Designing a nanobody against an Entomomonas DUF3158 family protein

A helical glutamate, able to accept hydrogen bonds at its tip and make nonpolar contacts along its stem, sat at the center of the site on the target, a DUF3158 family protein from Entomomonas. The binder was a 113-residue nanobody. Binding was never measured, and every structure and outcome here is a computed prediction.

Target sequence: MQNSEQSAYKLAEQIVSSSAEQIASLKGLLKGKGEHEDSALLISHAKYLKPKIFRLMEELLVIVNQPPYTLFDLRMRIQNSAGDNSYLRWRNSDFTLMGVHIWENAMLNPPVRNEQSLKWLNDLAYFEIARLELNKHMSYLSILSKQHKEHLQNLDKVTMVLKKSTEQFKR

Starting nanobody: QVQLVESGGGLVQPGRSLRLSCAASGYDISSDAMAWYRQAPGKQRELVASIFSDGGTKYADSVKGRFTISRDNGKNTVYLQMNSLKPEDTAVYYCNVQTIDYWGQGTQVTVSS

Predicted starting complex, target first:
Amino acid sequence: MQNSEQSAYKLAEQIVSSSAEQIASLKGLLKGKGEHEDSALLISHAKYLKPKIFRLMEELLVIVNQPPYTLFDLRMRIQNSAGDNSYLRWRNSDFTLMGVHIWENAMLNPPVRNEQSLKWLNDLAYFEIARLELNKHMSYLSILSKQHKEHLQNLDKVTMVLKKSTEQFKR
Amino acid sequence: QVQLVESGGGLVQPGRSLRLSCAASGYDISSDAMAWYRQAPGKQRELVASIFSDGGTKYADSVKGRFTISRDNGKNTVYLQMNSLKPEDTAVYYCNVQTIDYWGQGTQVTVSS
Repeated sequence: MQNSEQSAYKLAEQIVSSSAEQIASLKGLLKGKGEHEDSALLISHAKYLKPKIFRLMEELLVIVNQPPYTLFDLRMRIQNSAGDNSYLRWRNSDFTLMGVHIWENAMLNPPVRNEQSLKWLNDLAYFEIARLELNKHMSYLSILSKQHKEHLQNLDKVTMVLKKSTEQFKR
Repeated sequence: QVQLVESGGGLVQPGRSLRLSCAASGYDISSDAMAWYRQAPGKQRELVASIFSDGGTKYADSVKGRFTISRDNGKNTVYLQMNSLKPEDTAVYYCNVQTIDYWGQGTQVTVSS
């Protein structure tokens, strides 16, 4: 299972770290003064980052959905929500159930209880952390984009109301 | 209805090449991660190659430099070009749509003199 330099745990850590670096690239864009261009740049950058986080979600699936972890009757999947979000979910292997309770049950009922299964349980615990982190990052990008789109609509409305008000004085 | 139709397997001599195809219908694979797995007799199924939604690829160490996964979104098809085949590559090869965890029926590849 484990290659000479890269355990599944370490690969998952690298995925989470890469995702955090993508989110950190927003730091300079958040310093704006609330101008129209500032919000437009944030919306554009969030749109640029979403496929990068999605790729990291896909890479996590490759790590998780193979032996030995599939012996725990666990699969991780990407689920697309209405309105543009993708997020990671736990499922059983025949896809009849879903939710974090599937992961909890697997952790509490390992197929074998020895030193090797303890190592696998540590990996599975980190895979749950990775699922939570990637889902959080994807959700943050969606929330950020939505809030700035609403801000732009409100700024446009200020301009429209002022224009309409001043036109009434030119009659 | 999702269908994956695999083709291109067969019996070949060591050192030769094969190209596997996995044509999908009832599902658009262009925005999905696709993979090839293989299972030799008496062994667990193993990942051979992945192609991600952004076009990036990853390979098992045992096939790096010899196998190439590719995708033709216009034909809704994924390929596995297998060069410099070895007896150790003998297996049933399966195509997989990762986001829905759907599998083809497999195609046999046998590398033997």

Numbering runs sequentially along each chain, not by an antibody scheme. Initially, the binder's CDR1 and CDR2 loops met that glutamate, E58, and CDR2 also reached target R55, E59 and V62. Each variant was made by editing the baseline, the best nanobody up to that point.

1. F52->Y and D54->Y changed CDR2, where F52 lay against target R55, E58, E59 and V62, and D54 formed a salt bridge with R55. For predicted binding, the pair was strongly detrimental. The variant could not be placed reliably on the target. The lost charge or the added bulk may have been responsible.

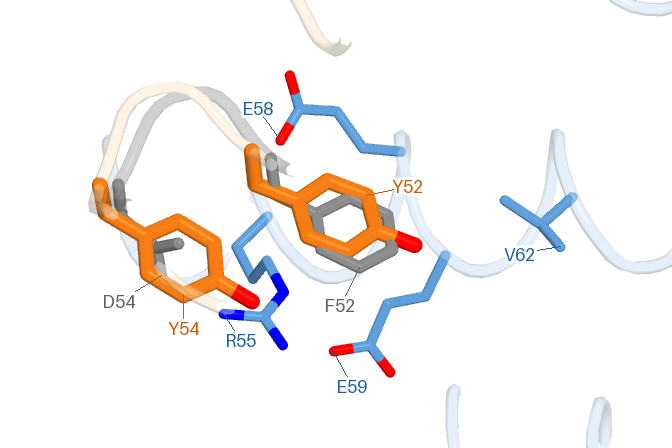
F52->Y and D54->Y are overlaid on the earlier pose, with old side chains gray, new ones orange, and target R55, E58, E59 and V62 blue. Each close-up shows one of several predicted models, with close polar atoms joined by dashes; some don't hold up in repeat predictions, and the text doesn't count them.

2. Q98->T shortened a CDR3 residue that only grazed target E58 and V62. Judged against the baseline, it conferred improved predicted binding. T98 rested against target L61 and V62, although binder F52 lost its contact with V62. The branched side chain probably suited this hydrophobic patch better than glutamine's amide. The edit was carried forward.

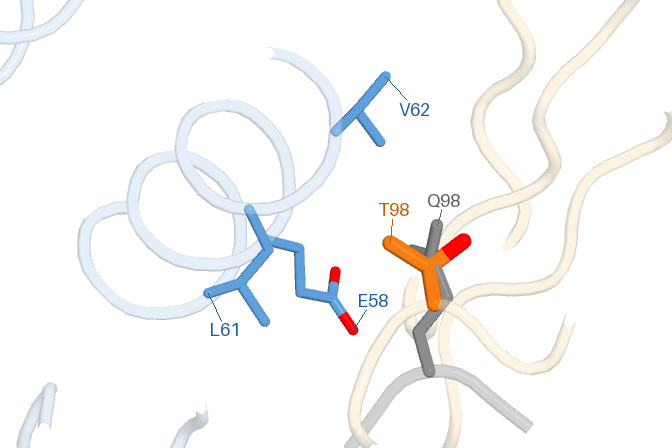
Q98->T is shown with target E58, L61 and V62.

3. A33->I in CDR1 came with S50->T in CDR2. A33 had contacted target E58, while S50 skimmed target V62. This variant was predicted to bind more tightly than the baseline. I33 reached both E58 and V62, whereas T50 stayed marginal. Elsewhere, binder Y37 gained contact with target Q66, while binder L47 and I100 lost target V62 and R77, respectively. Extra nonpolar surface plausibly helped, but neither edit was tested alone. Both were kept.

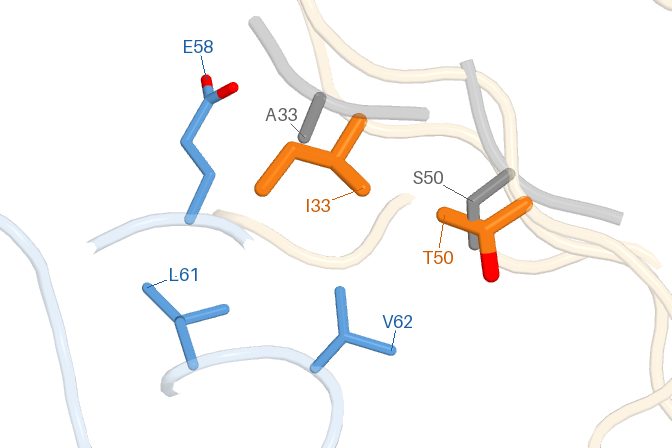
A33->I and S50->T are shown with target E58, L61 and V62.

4. D54->E lengthened the salt-bridge partner of target R55, and G56->Y put a ring on a CDR2 position that scarcely met that arginine. Predicted binding went down sharply, and no dependable arrangement of the complex emerged. The longer acid may have misplaced its charge, or the loop may have needed glycine's backbone freedom.

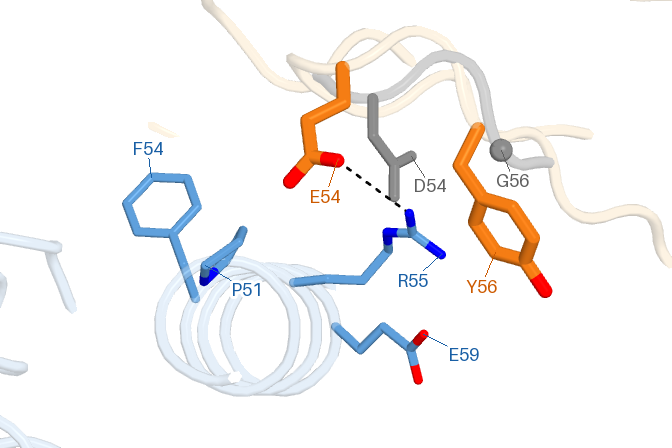
D54->E and G56->Y are shown with target P51, F54, R55 and E59.

5. S53->T added a methyl group to a CDR2 serine that hydrogen-bonded to target E58 through both backbone and side chain. It yielded a binder predicted to be about equivalent to the baseline. T53 kept the side-chain bond and leaned against E58, but lost the backbone bond, so gain and loss may have cancelled. S53 stayed.

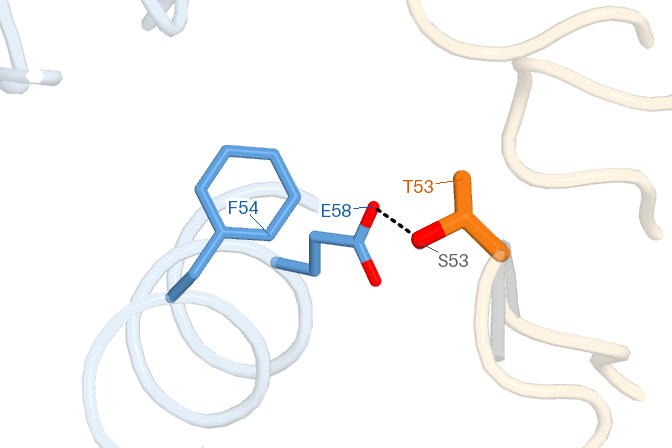
S53->T is shown with target F54 and E58.

6. F52->M put a flexible chain in place of the ring lying across target R55, E58 and E59. The modelled interaction lost much of its strength against the baseline. The variant's position was uncertain, perhaps because methionine offered no rigid, flat face to the stems of those charged residues.

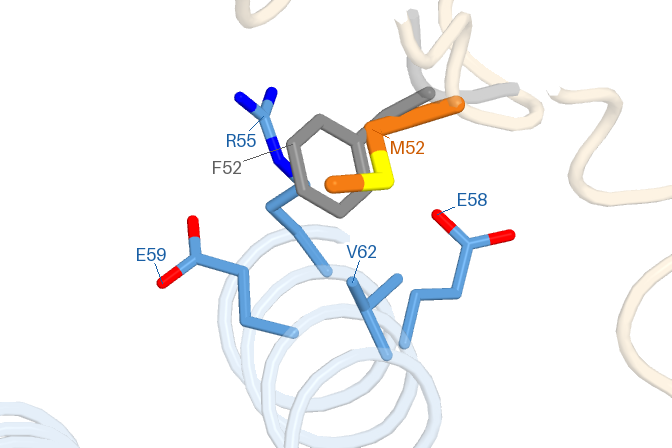
F52->M is shown with target R55, E58, E59 and V62.

7. D54->E and G56->D altered the salt bridge to target R55 and the glycine at that arginine's edge. For computed binding, these edits were severely detrimental, leaving no trustworthy contacts to read. Extra negative charge near an arginine apparently could not make up for a change in side-chain reach or loop shape.

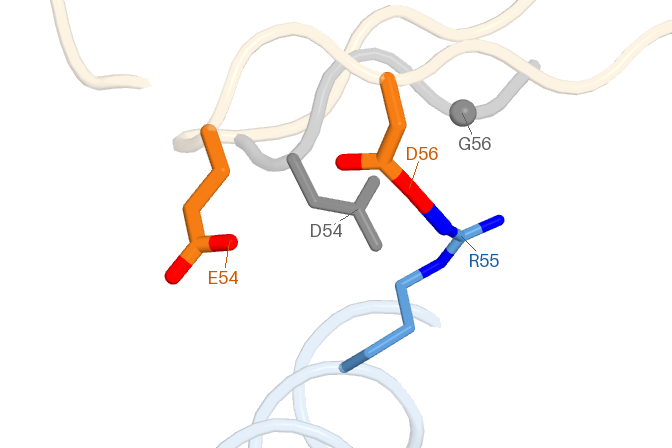
D54->E and G56->D are shown with target R55.

8. F52->N replaced the ring covering target R55, E58 and E59 with a small amide. Compared with the baseline, it conferred greatly diminished predicted binding. No clear binding mode appeared, suggesting that hydrogen-bonding capacity was a poor substitute for a broad nonpolar surface, even among charged neighbors.

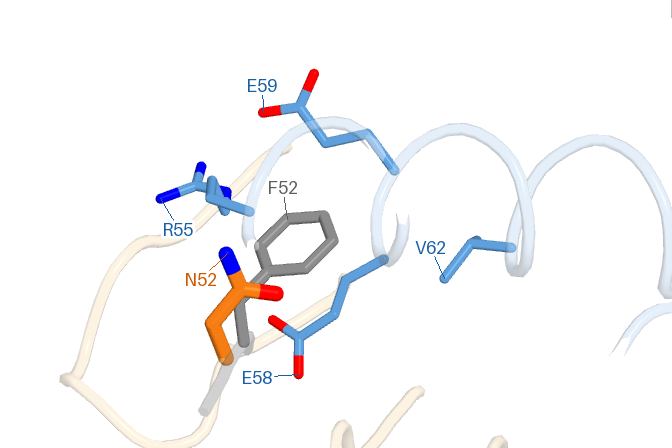
F52->N is overlaid on the earlier pose beside target R55, E58, E59 and V62.

9. F52->L offered the same target residues a branched aliphatic side chain. This variant was expected to bind far less tightly than the baseline, and its placement was unreliable. Together with the methionine result, this suggested that the ring's size and flatness mattered beyond simple hydrophobicity.

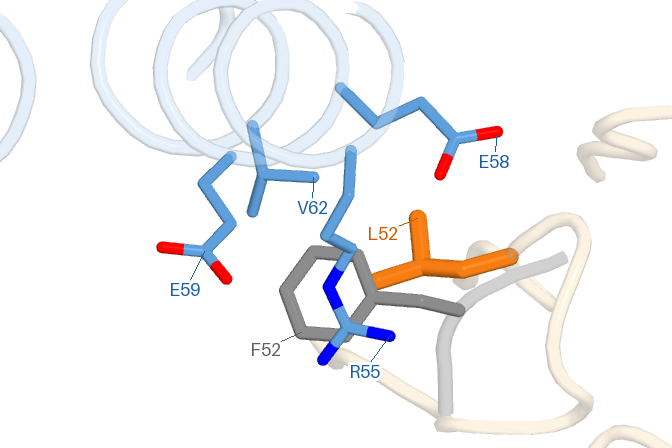
F52->L is shown with target R55, E58, E59 and V62.

10. S53->G removed the side chain of the serine hydrogen-bonded to target E58. It yielded a much looser binder in the prediction. G53 made only glancing contact with E58, and the backbone bond vanished along with the hydroxyl's. Serine probably both held the glutamate and steadied the loop.

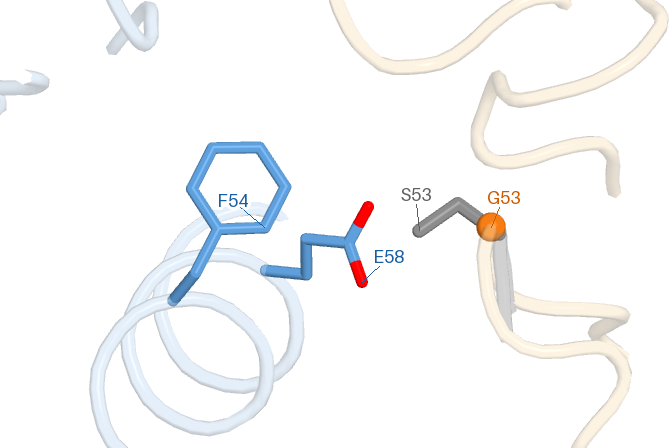
S53->G is shown with target F54 and E58.

11. I33->N and D54->Q introduced amides where isoleucine had touched target E58 and V62 and aspartate had paired with target R55. The predicted interaction lost a great deal of strength against the baseline, and no convincing complex formed. Loss of nonpolar contact, of charge, or of both could have explained this.

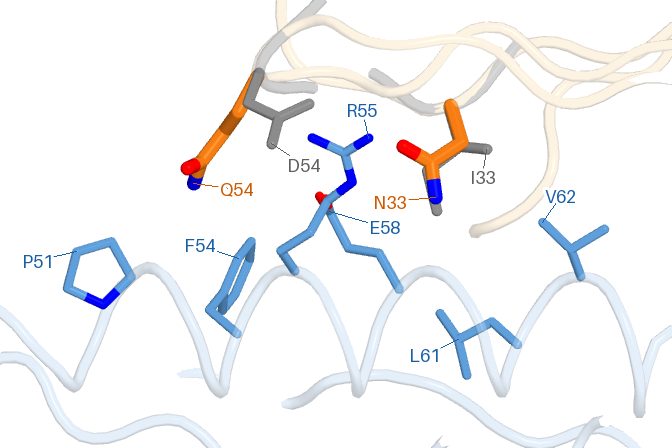
I33->N and D54->Q are shown with target residues including R55, E58 and V62.

12. I33->K placed a positive charge at the position contacting target E58 and V62, while T50->Y enlarged a residue that just brushed V62. For modelled binding, the combination was highly detrimental. The structure was too uncertain to show whether lysine paired with E58. Crowding or burial of the charge may have been the cost.

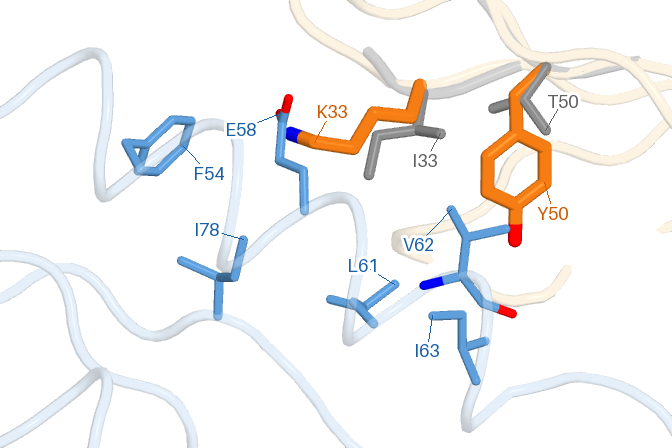
I33->K and T50->Y are overlaid on the earlier pose near target residues including E58, L61 and V62.

13. T98->K lengthened the CDR3 residue resting against target L61 and V62. Judged against the baseline, it conferred improved predicted binding. K98 gave up L61 but lay along target V62 and N65. Its backbone hydrogen-bonded to N65, and it also bonded to that residue's backbone. Binder Y37 gained a hydrogen bond to target Q66. Lysine's length likely let it combine nonpolar contact with polar bonding beyond the helix. The edit joined the baseline.

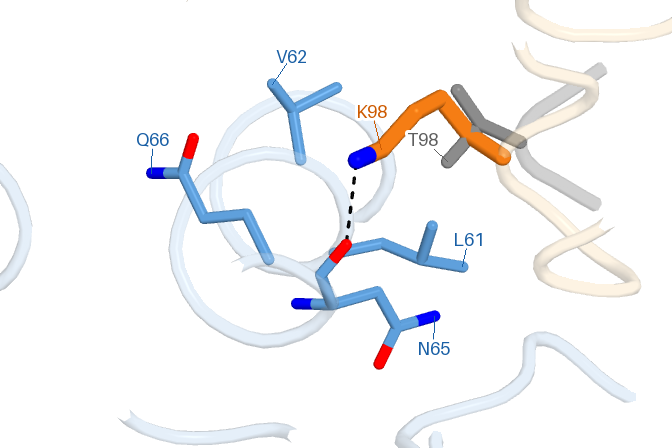
T98->K is shown with target L61, V62, N65 and Q66.

14. I33->N, now alone, replaced an isoleucine that contacted target E58 in this baseline. Predicted binding fell steeply, with no credible docked arrangement. The position appeared to prefer a nonpolar side chain, consistent with the earlier asparagine and lysine variants.

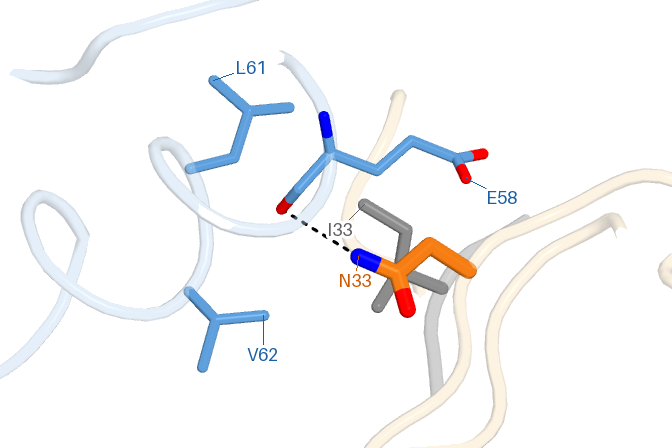
I33->N is shown with target E58, L61 and V62.

15. T50->Q and S53->R enlarged two CDR2 residues, the first hardly reaching target V62 and the second hydrogen-bonded to target E58. Together they yielded a far looser predicted binder, whose contacts could not be assigned. Arginine may have been too large for serine's place despite its complementary charge, though glutamine could also have interfered.

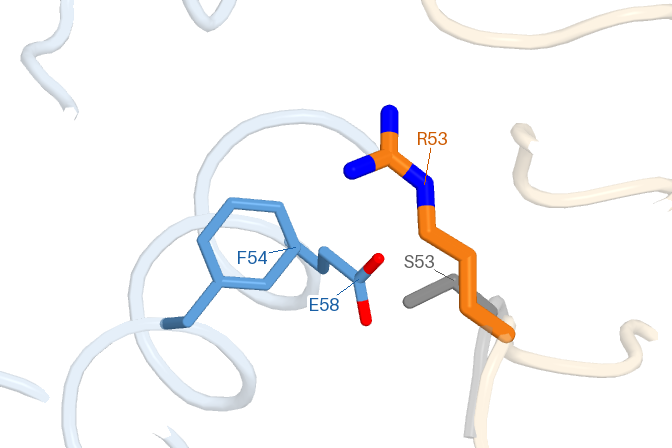
S53->R is shown with target F54 and E58.

16. D54->S removed the charge paired with target R55, and G56->M added bulk where glycine had lightly touched it. The computed interaction weakened greatly against the baseline, and the binding geometry was left unresolved. As with the other paired edits at these positions, a disturbed salt bridge or a strained loop was a plausible cause.

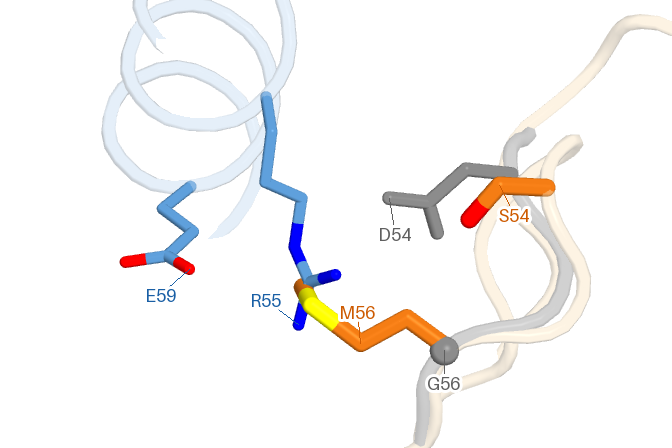
D54->S and G56->M are overlaid on the earlier pose beside target R55 and E59.

The best design overall was variant 13, which differed from the start by A33->I, S50->T and Q98->K. It was predicted to bind far better than the starting nanobody, and its interface was modelled with confidence.

Final nanobody: QVQLVESGGGLVQPGRSLRLSCAASGYDISSDIMAWYRQAPGKQRELVATIFSDGGTKYADSVKGRFTISRDNGKNTVYLQMNSLKPEDTAVYYCNVKTIDYWGQGTQVTVSS

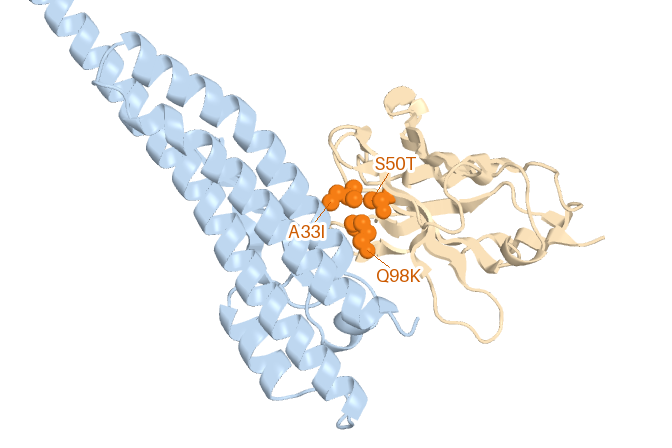
The whole final complex is shown with the target pale blue, the binder pale orange, and the side chains changed by A33->I, S50->T and Q98->K as orange spheres.

The predictions favored a binder whose CDR2 closely matched the target's charged helix. Binder F52 supplied an aromatic face across target R55, E58 and E59, and position 53 supplied a small hydroxyl side chain for E58, with serine and threonine about equal. Binder D54 and K58 formed salt bridges with target R55 and E59, respectively, although D54 was never edited alone and K58 was never edited at all.

Around this core, the predictions favored nonpolar isoleucine at binder position 33, introduced together with threonine at 50, and a long lysine at 98 reaching target V62 and N65. Further contacts, untested by edits, joined binder framework residues Y37 and Q44 to target Q66 and M1, and binder D101 to target R75 through a salt bridge. The predictions argued against nonaromatic residues at binder position 52, glycine at 53 and asparagine at 33. On the weaker evidence of paired edits, they also disfavored replacing D54 or G56, placing tyrosine at 52, adding large side chains at 50, and aiming a positive charge at target E58 from binder position 33 or 53.